Designing a minibinder for probable cold shock protein A

Target, probable cold shock protein A: MAQGIVKWFNGEKGFGFIAPDDGTPDVFVHYSEISGNGYKSLDENQRVEFEVGQGQKGPQATNVRAV

Starting binder: SLEELRRLLEELERLLKELIEAARRAGIDSPNIRLSASVARELIEDIRRRGVRERDRRDMEKFIEFFRNLIEMIERSQ

Folding the sequences together gives this model.
């Protein structure tokens, strides 16, 4: 489980970018990866928790949720 | 200006092609690269069909920044 800050999110088109806390490359997020009961959207500068893929793959954000 | 917006679109398309090639050369096949490329490709096609507008600027600028950084990272790892 990783954390980061949303650099940008386009709520109308459902995509955005997260800057991970550990300094690894920014990751792309699609609205289909946002989990939870509430909004399928993120805000710029919002802190998020997300799953990194199987550890050996490049940047991959799934199960993204606001914290 | 419209000319500036068209230049952004051309740059985005160029970077998308470069990203795909850079990833191929490095042997990288990340779902996140594939997903972001797919979304960018659809965006480019939609803009081409309807014509670029000022509201496309931020989307194009953010993808351009993302792709530039990602390409640089891939090339540095080589």
């Amino acid at each position: 489980m990783a954390q980061g800050i949303v650099k940008w999110f386009n709520g109308e088109k459902g995509f955005g970018f997260i800057a991970p806390d550990d300094g690894t490359p920014d990751v792309f997020v699609h609205y289909s990866e946002i989990s939870g009961n509430g909004y399928k959207s993120l805000d710029e500068n919002q802190r998020v928790e997300f799953e990194v893929g199987q550890g050996q793959k490049g940047p991959q954000a799934t199960n993204v949720r606001a914290v | 200006s419209l000319e500036e917006l068209r230049r952004l679109l051309e740059e985005l398309e160029r970077l998308l092609k470069e990203l795909i090639e850079a990833a191929r050369r490095a042997g990288i096949d990340s779902p996140n690269i594939r997903l972001s490329a797919s979304v960018a490709r659809e965006l480019i096609e939609d803009i081409r069909r309807r014509g670029v507008r000022e509201r496309d600027r931020r989307d194009m600028e953010k993808f351009i920044e993302f792709f530039r950084n990602l390409i640089e990272m891939i090339e540095r790892s080589q």

All structures and outcomes here are predictions from a structural model, plausible but untested by experiment.

1. Q: What happens on changing the binder's serine 36 to threonine?

A: The mutant ranks about the same, so the starting design remains the parent. Either side chain, on the binder's second helix, rests against target Phe28. Small contact changes elsewhere bring no net benefit.

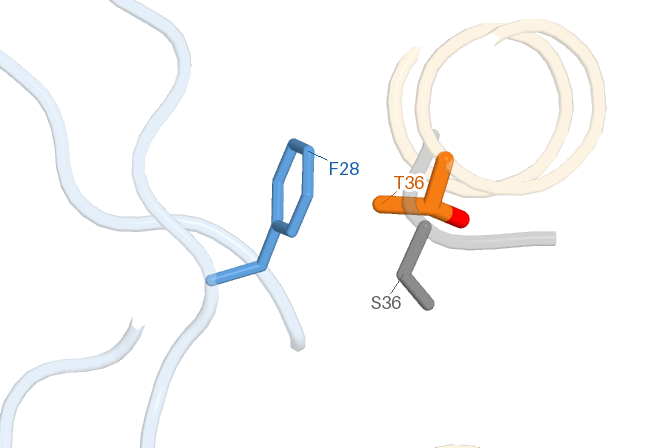
Serine 36 to threonine beside target Phe28, with the old side chain gray, the new one orange and the target blue. The close-ups each come from a single predicted structure, whose polar contacts are dashed; the text counts only contacts that most of the models share.

2. Q: What about serine 30 to glutamine with aspartate 59 to leucine?

A: The pair is predicted to impair binding. In the parent, loop residue Ser30 only grazes the target, while Asp59 on the third helix hydrogen-bonds to target Asn10. The mutant cannot be placed reliably, but leucine's inability to make that bond is a plausible cause.

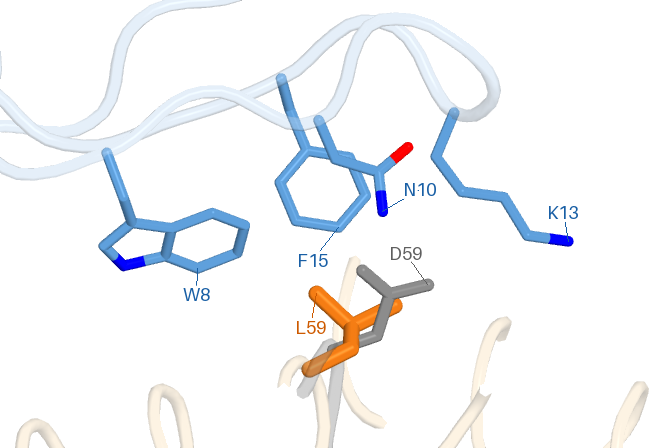
Aspartate 59 to leucine, with target Trp8, Asn10, Lys13 and Phe15.

3. Q: How does lysine 62 to histidine fare?

A: It ranks far better and becomes the parent. On the third helix, Lys62 lies against target Trp8 and Phe17; histidine keeps both and adds target Lys7. Its ring probably suits these aromatic neighbours, and being mostly uncharged may help near a lysine. Binder Asp59 and Phe66 also gain packing against target Asn10 and Pro59, respectively.

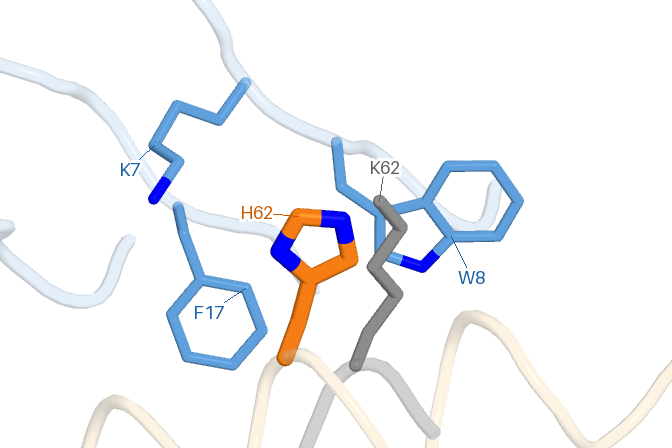
Lysine 62 to histidine, with target Lys7, Trp8 and Phe17.

4. Q: What comes of serine 36 to asparagine, aspartate 46 to tryptophan and arginine 58 to phenylalanine?

A: A large predicted loss. In the parent, Ser36 touches target Phe28, Asp46 forms a salt bridge with target Lys13, and Arg58 lies against target Trp8 while pairing with target Glu44. Aromatic replacements cannot keep either salt bridge, which may matter, though the mutant has no dependable modelled position.

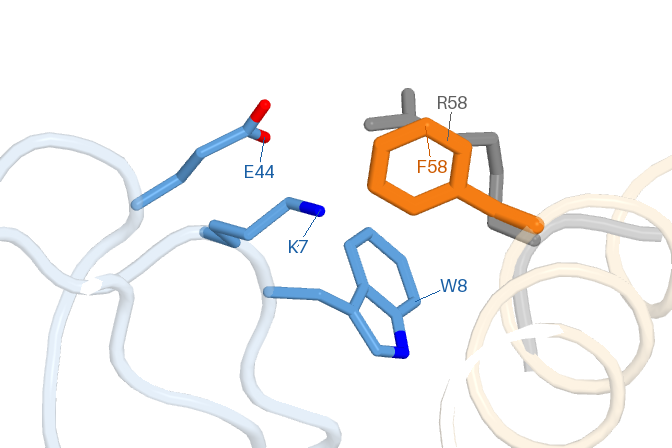
Arginine 58 to phenylalanine, overlaid on the parent's pose, with target Lys7, Trp8 and Glu44.

5. Q: And asparagine 32 to serine, leucine 35 to glycine and aspartate 46 to tyrosine, all on the second helix?

A: This mutant ranks far worse. The binder shifts: Ser32 only brushes target Gln60, Gly35 loses leucine's packing against target Phe28 and His30, and Tyr46 touches target Lys13 without a salt bridge. Glycine may also loosen the helix, but the three effects cannot be separated.

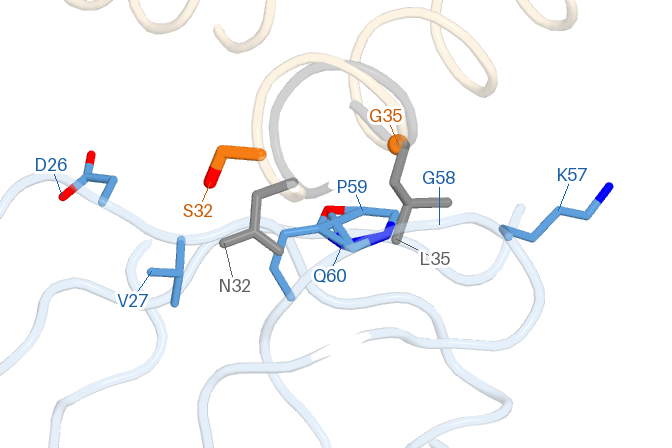
Asparagine 32 to serine and leucine 35 to glycine, with the parent overlaid on the new pose near target Lys57, Gly58, Pro59 and Gln60.

6. Q: What follows from aspartate 46 to glutamate with phenylalanine 66 to glycine?

A: Binding is predicted to suffer greatly, and no reliable complex emerges. Glutamate preserves the charge that pairs with target Lys13. Glycine removes a third-helix ring that touches target Phe17, Asp26, Val27, Phe28 and Pro59, making it the likelier cause.

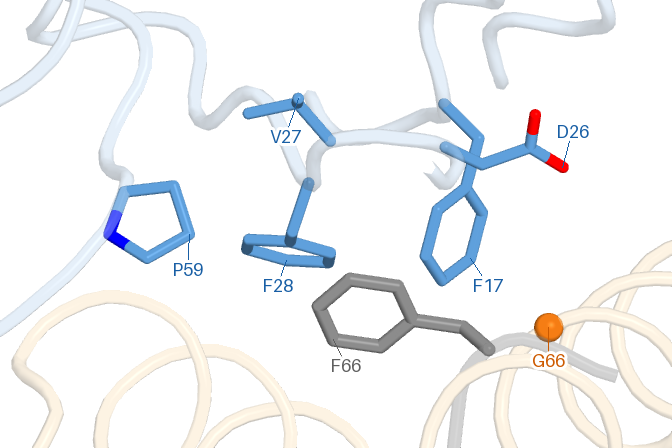
Phenylalanine 66 to glycine, with target Phe17, Asp26, Val27, Phe28 and Pro59.

7. Q: How do asparagine 32 to glutamate and glutamate 65 to arginine fare together?

A: They rank better, and both pass into the parent. Glu32 keeps the contact with target Gln60 and adds target Pro59. On the third helix, Glu65 pairs with target Lys7 but sits near the like charge of target Asp26; Arg65 gives up both interactions and only skims that aspartate. Extra packing, relief of repulsion or both could explain the gain.

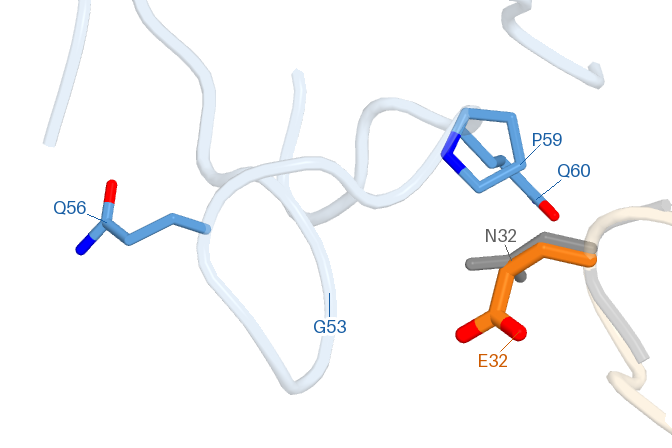
Asparagine 32 to glutamate, with target Gln56, Pro59 and Gln60.

8. Q: What about arginine 65 to glutamine with phenylalanine 66 to leucine?

A: The predicted loss is large, and the binder's placement is uncertain. The parent's Arg65 hardly meets the target, whereas Phe66 sits among target Phe17, Val27, Phe28 and Pro59. Leucine is hydrophobic too, so this patch may need the breadth of an aromatic ring.

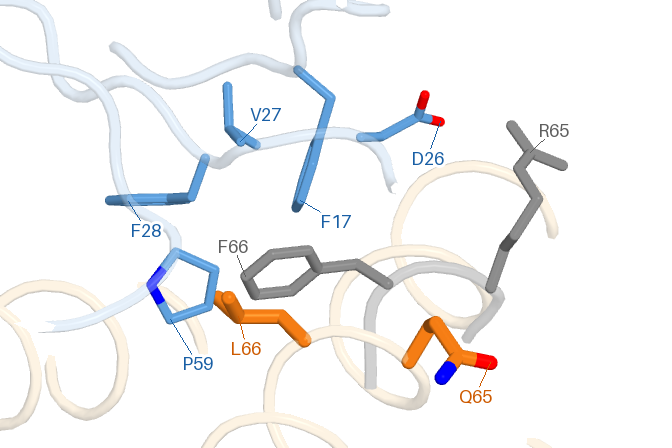
Phenylalanine 66 to leucine and arginine 65 to glutamine, with target Phe17, Asp26 and Phe28.

9. Q: What does arginine 58 to lysine do alone?

A: The ranking is essentially unchanged, and the parent stays. Lysine on the third helix still lies against target Trp8 but loses the salt bridge to target Glu44, suggesting that this bridge is dispensable.

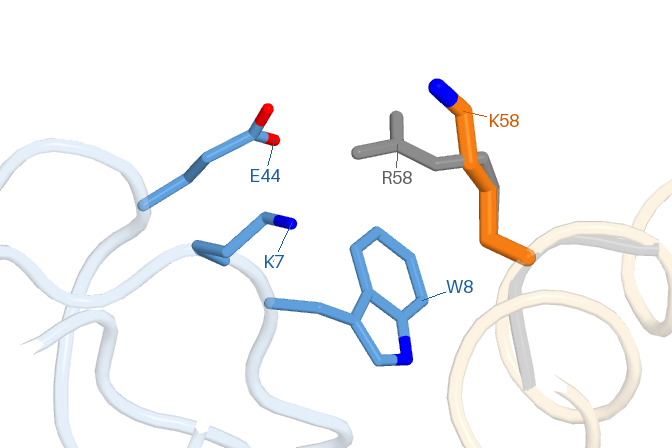
Arginine 58 to lysine, with target Lys7, Trp8 and Glu44.

10. Q: What results from aspartate 59 to tyrosine with methionine 73 to tyrosine?

A: The mutant ranks far worse. The parent's Asp59 hydrogen-bonds to target Trp8 and Asn10 and touches target Phe15; Tyr59 retains only packing against the tryptophan. Binder residues 32, 35 and 43 also lose contacts. New hydrogen bonds, from Tyr73 to the backbone of target Gly55 and from His62 to target Trp8 and Asp26, apparently do not compensate.

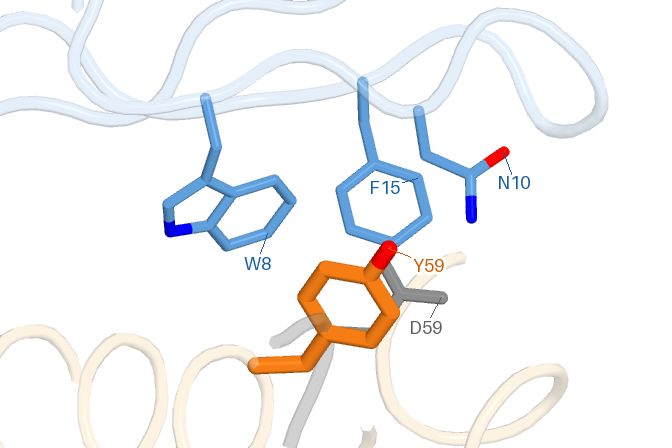
Aspartate 59 to tyrosine, with target Trp8, Asn10 and Phe15.

11. Q: And glutamate 32 to leucine, leucine 35 to asparagine and arginine 58 to tryptophan?

A: Together they are predicted to impair binding severely. In the parent, Glu32 meets target Pro59 and Gln60, Leu35 meets target Phe28 and His30, and Arg58 meets target Trp8 and Glu44. Polar Asn35 or bulky Trp58 may fit poorly, but there is no trustworthy complex to tell which.

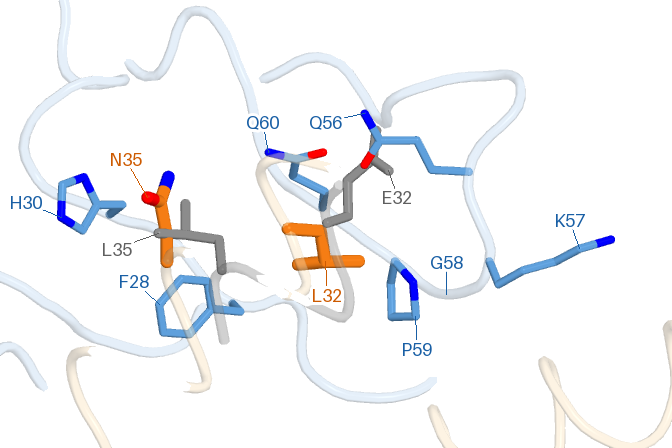
Glutamate 32 to leucine and leucine 35 to asparagine, with target Phe28, His30, Pro59 and Gln60.

12. Q: What happens with phenylalanine 66 to aspartate and methionine 73 to histidine?

A: The mutant ranks far worse and finds no convincing position. The parent's Met73 only grazes target Lys57, so suspicion falls on Asp66, which would put a negative charge against the target's hydrophobic Phe17, Val27 and Phe28.

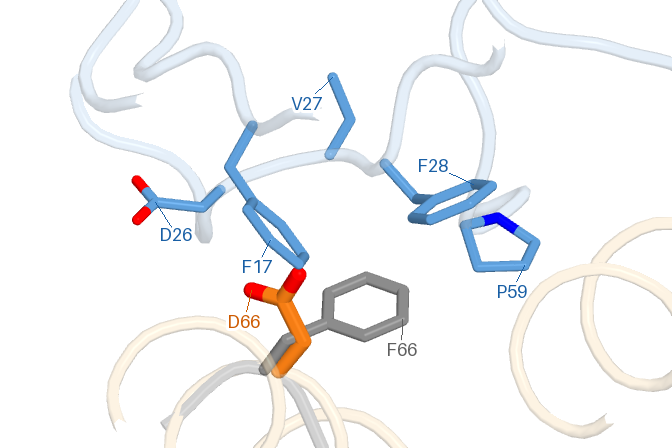
Phenylalanine 66 to aspartate, overlaid on the parent's pose, with target Phe17, Val27 and Phe28.

13. Q: What of arginine 55 to glutamate, arginine 58 to proline and phenylalanine 63 to tyrosine?

A: They bring a large predicted loss, with the complex left unresolved. The parent's Arg55 has no lasting target contact. Proline may distort the third helix where it meets target Trp8, while Tyr63 adds a hydroxyl to a ring that sits against target Phe15, Phe17 and Phe28. Either could be responsible.

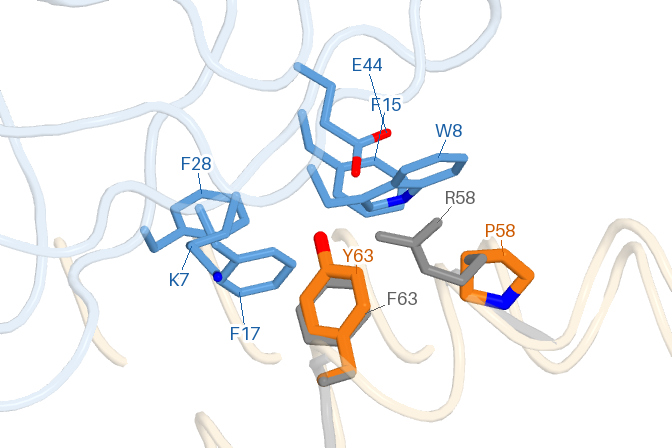
Phenylalanine 63 to tyrosine and arginine 58 to proline, overlaid on the parent's pose, with target Trp8, Phe15, Phe17 and Phe28.

14. Q: How about serine 36 to isoleucine, arginine 55 to glutamate and arginine 58 to lysine?

A: This is a predicted gain, and all three join the parent. Ile36 keeps serine's contact with target Phe28 and reaches target Pro59, although binder Leu35 loses touch with that phenylalanine. Binder position 55 makes no steady contact either way, and Lys58, still against target Trp8, is neutral alone. Isoleucine, larger and more hydrophobic than serine or threonine, is thus the likeliest contributor, though it is not tested separately.

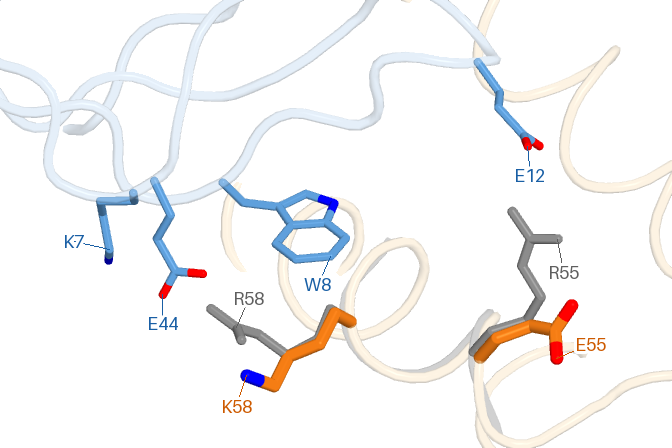
Arginine 58 to lysine and arginine 55 to glutamate, with target Lys7, Trp8, Glu12 and Glu44.

15. Q: What do leucine 43 to phenylalanine and aspartate 59 to asparagine do?

A: They rank far worse. On the second helix, Phe43 loses leucine's contact with target Lys13. Asn59 still touches target Trp8 but no longer hydrogen-bonds to it or to target Asn10, and binder Lys58 leaves the tryptophan. Since asparagine is close to aspartate in size, the carboxylate itself may matter.

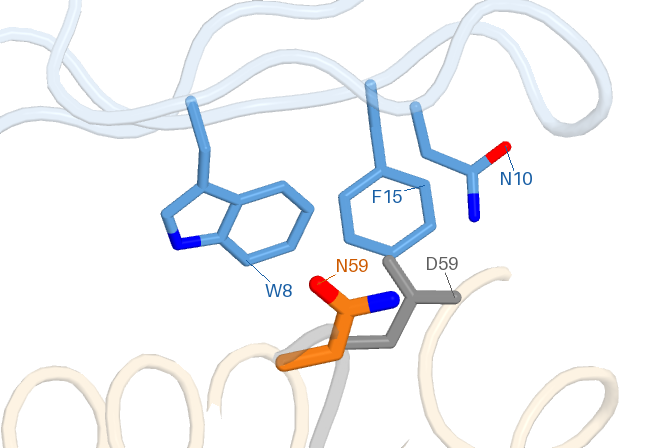
Aspartate 59 to asparagine, with target Trp8, Asn10 and Phe15.

16. Q: And leucine 35 to phenylalanine with phenylalanine 66 to tyrosine?

A: The mutant ranks about level with the parent, which is kept. Phe35 holds on to target His30 and adds target Phe28. Tyr66 preserves most of the ring's packing and hydrogen-bonds to the backbone of target Pro59. This fits a preference for an aromatic ring at 66, though the added contacts yield no net gain.

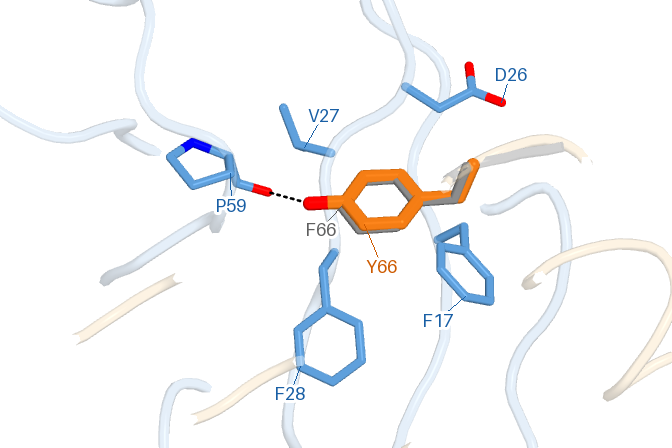
Phenylalanine 66 to tyrosine, with target Phe17, Asp26, Val27, Phe28 and Pro59.

17. Q: What comes of arginine 6 to glutamate, glutamate 32 to glycine and glutamate 45 to arginine?

A: Predicted binding is much the same, and the parent stands. Binder positions 6 and 45, on the first and second helices, have no persistent target contact before or after. Gly32 trades packing against target Gln60 for a backbone-to-backbone hydrogen bond with target Gln56, and the two may offset each other.

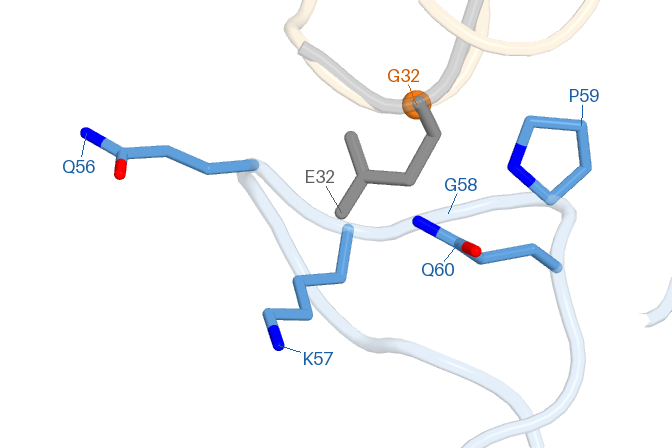
Glutamate 32 to glycine, with target Gln56, Pro59 and Gln60.

The best design overall is mutant 14: SLEELRRLLEELERLLKELIEAARRAGIDSPEIRLIASVARELIEDIRRRGVREEDRKDMEHFIRFFRNLIEMIERSQ

It ranks far better than the start and carries asparagine 32 to glutamate, serine 36 to isoleucine, arginine 55 to glutamate, arginine 58 to lysine, lysine 62 to histidine and glutamate 65 to arginine.

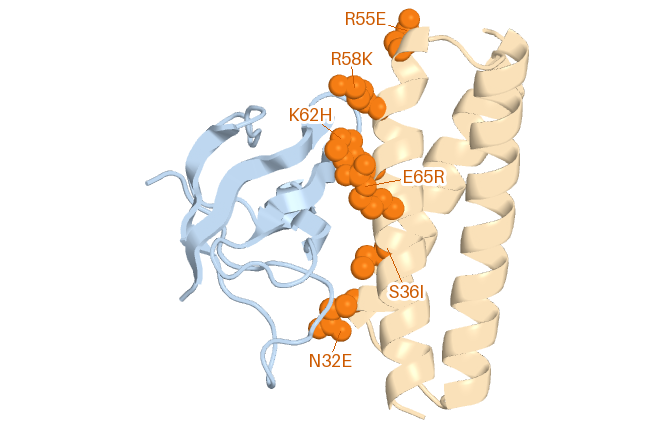
The final complex, with the target pale blue, the binder pale orange and side chains that differ from the start as orange spheres.

The predictions favor a binder whose second and third helices cover the aromatic residues on the target's strands: Trp8, Phe15, Phe17 and Phe28. Histidine at binder position 62 has the clearest support, giving a large predicted gain alone. Combined replacements point to an aromatic ring at 66, aspartate at 59 to hydrogen-bond with target Trp8 and Asn10, and sizeable hydrophobic side chains at 35 and 36. Binder Phe63 and Val39 complete the hydrophobic contact, though neither is varied alone. Around it, binder position 58 accepts lysine or arginine against target Trp8, and binder Leu43 and Asp46 meet target Lys13.

The predictions argue against glycine, leucine or aspartate at binder position 66, against replacing Asp59, against glycine or asparagine at 35, and against proline or aromatic residues at 58. Each of these cautions is inferred from mutants with several replacements.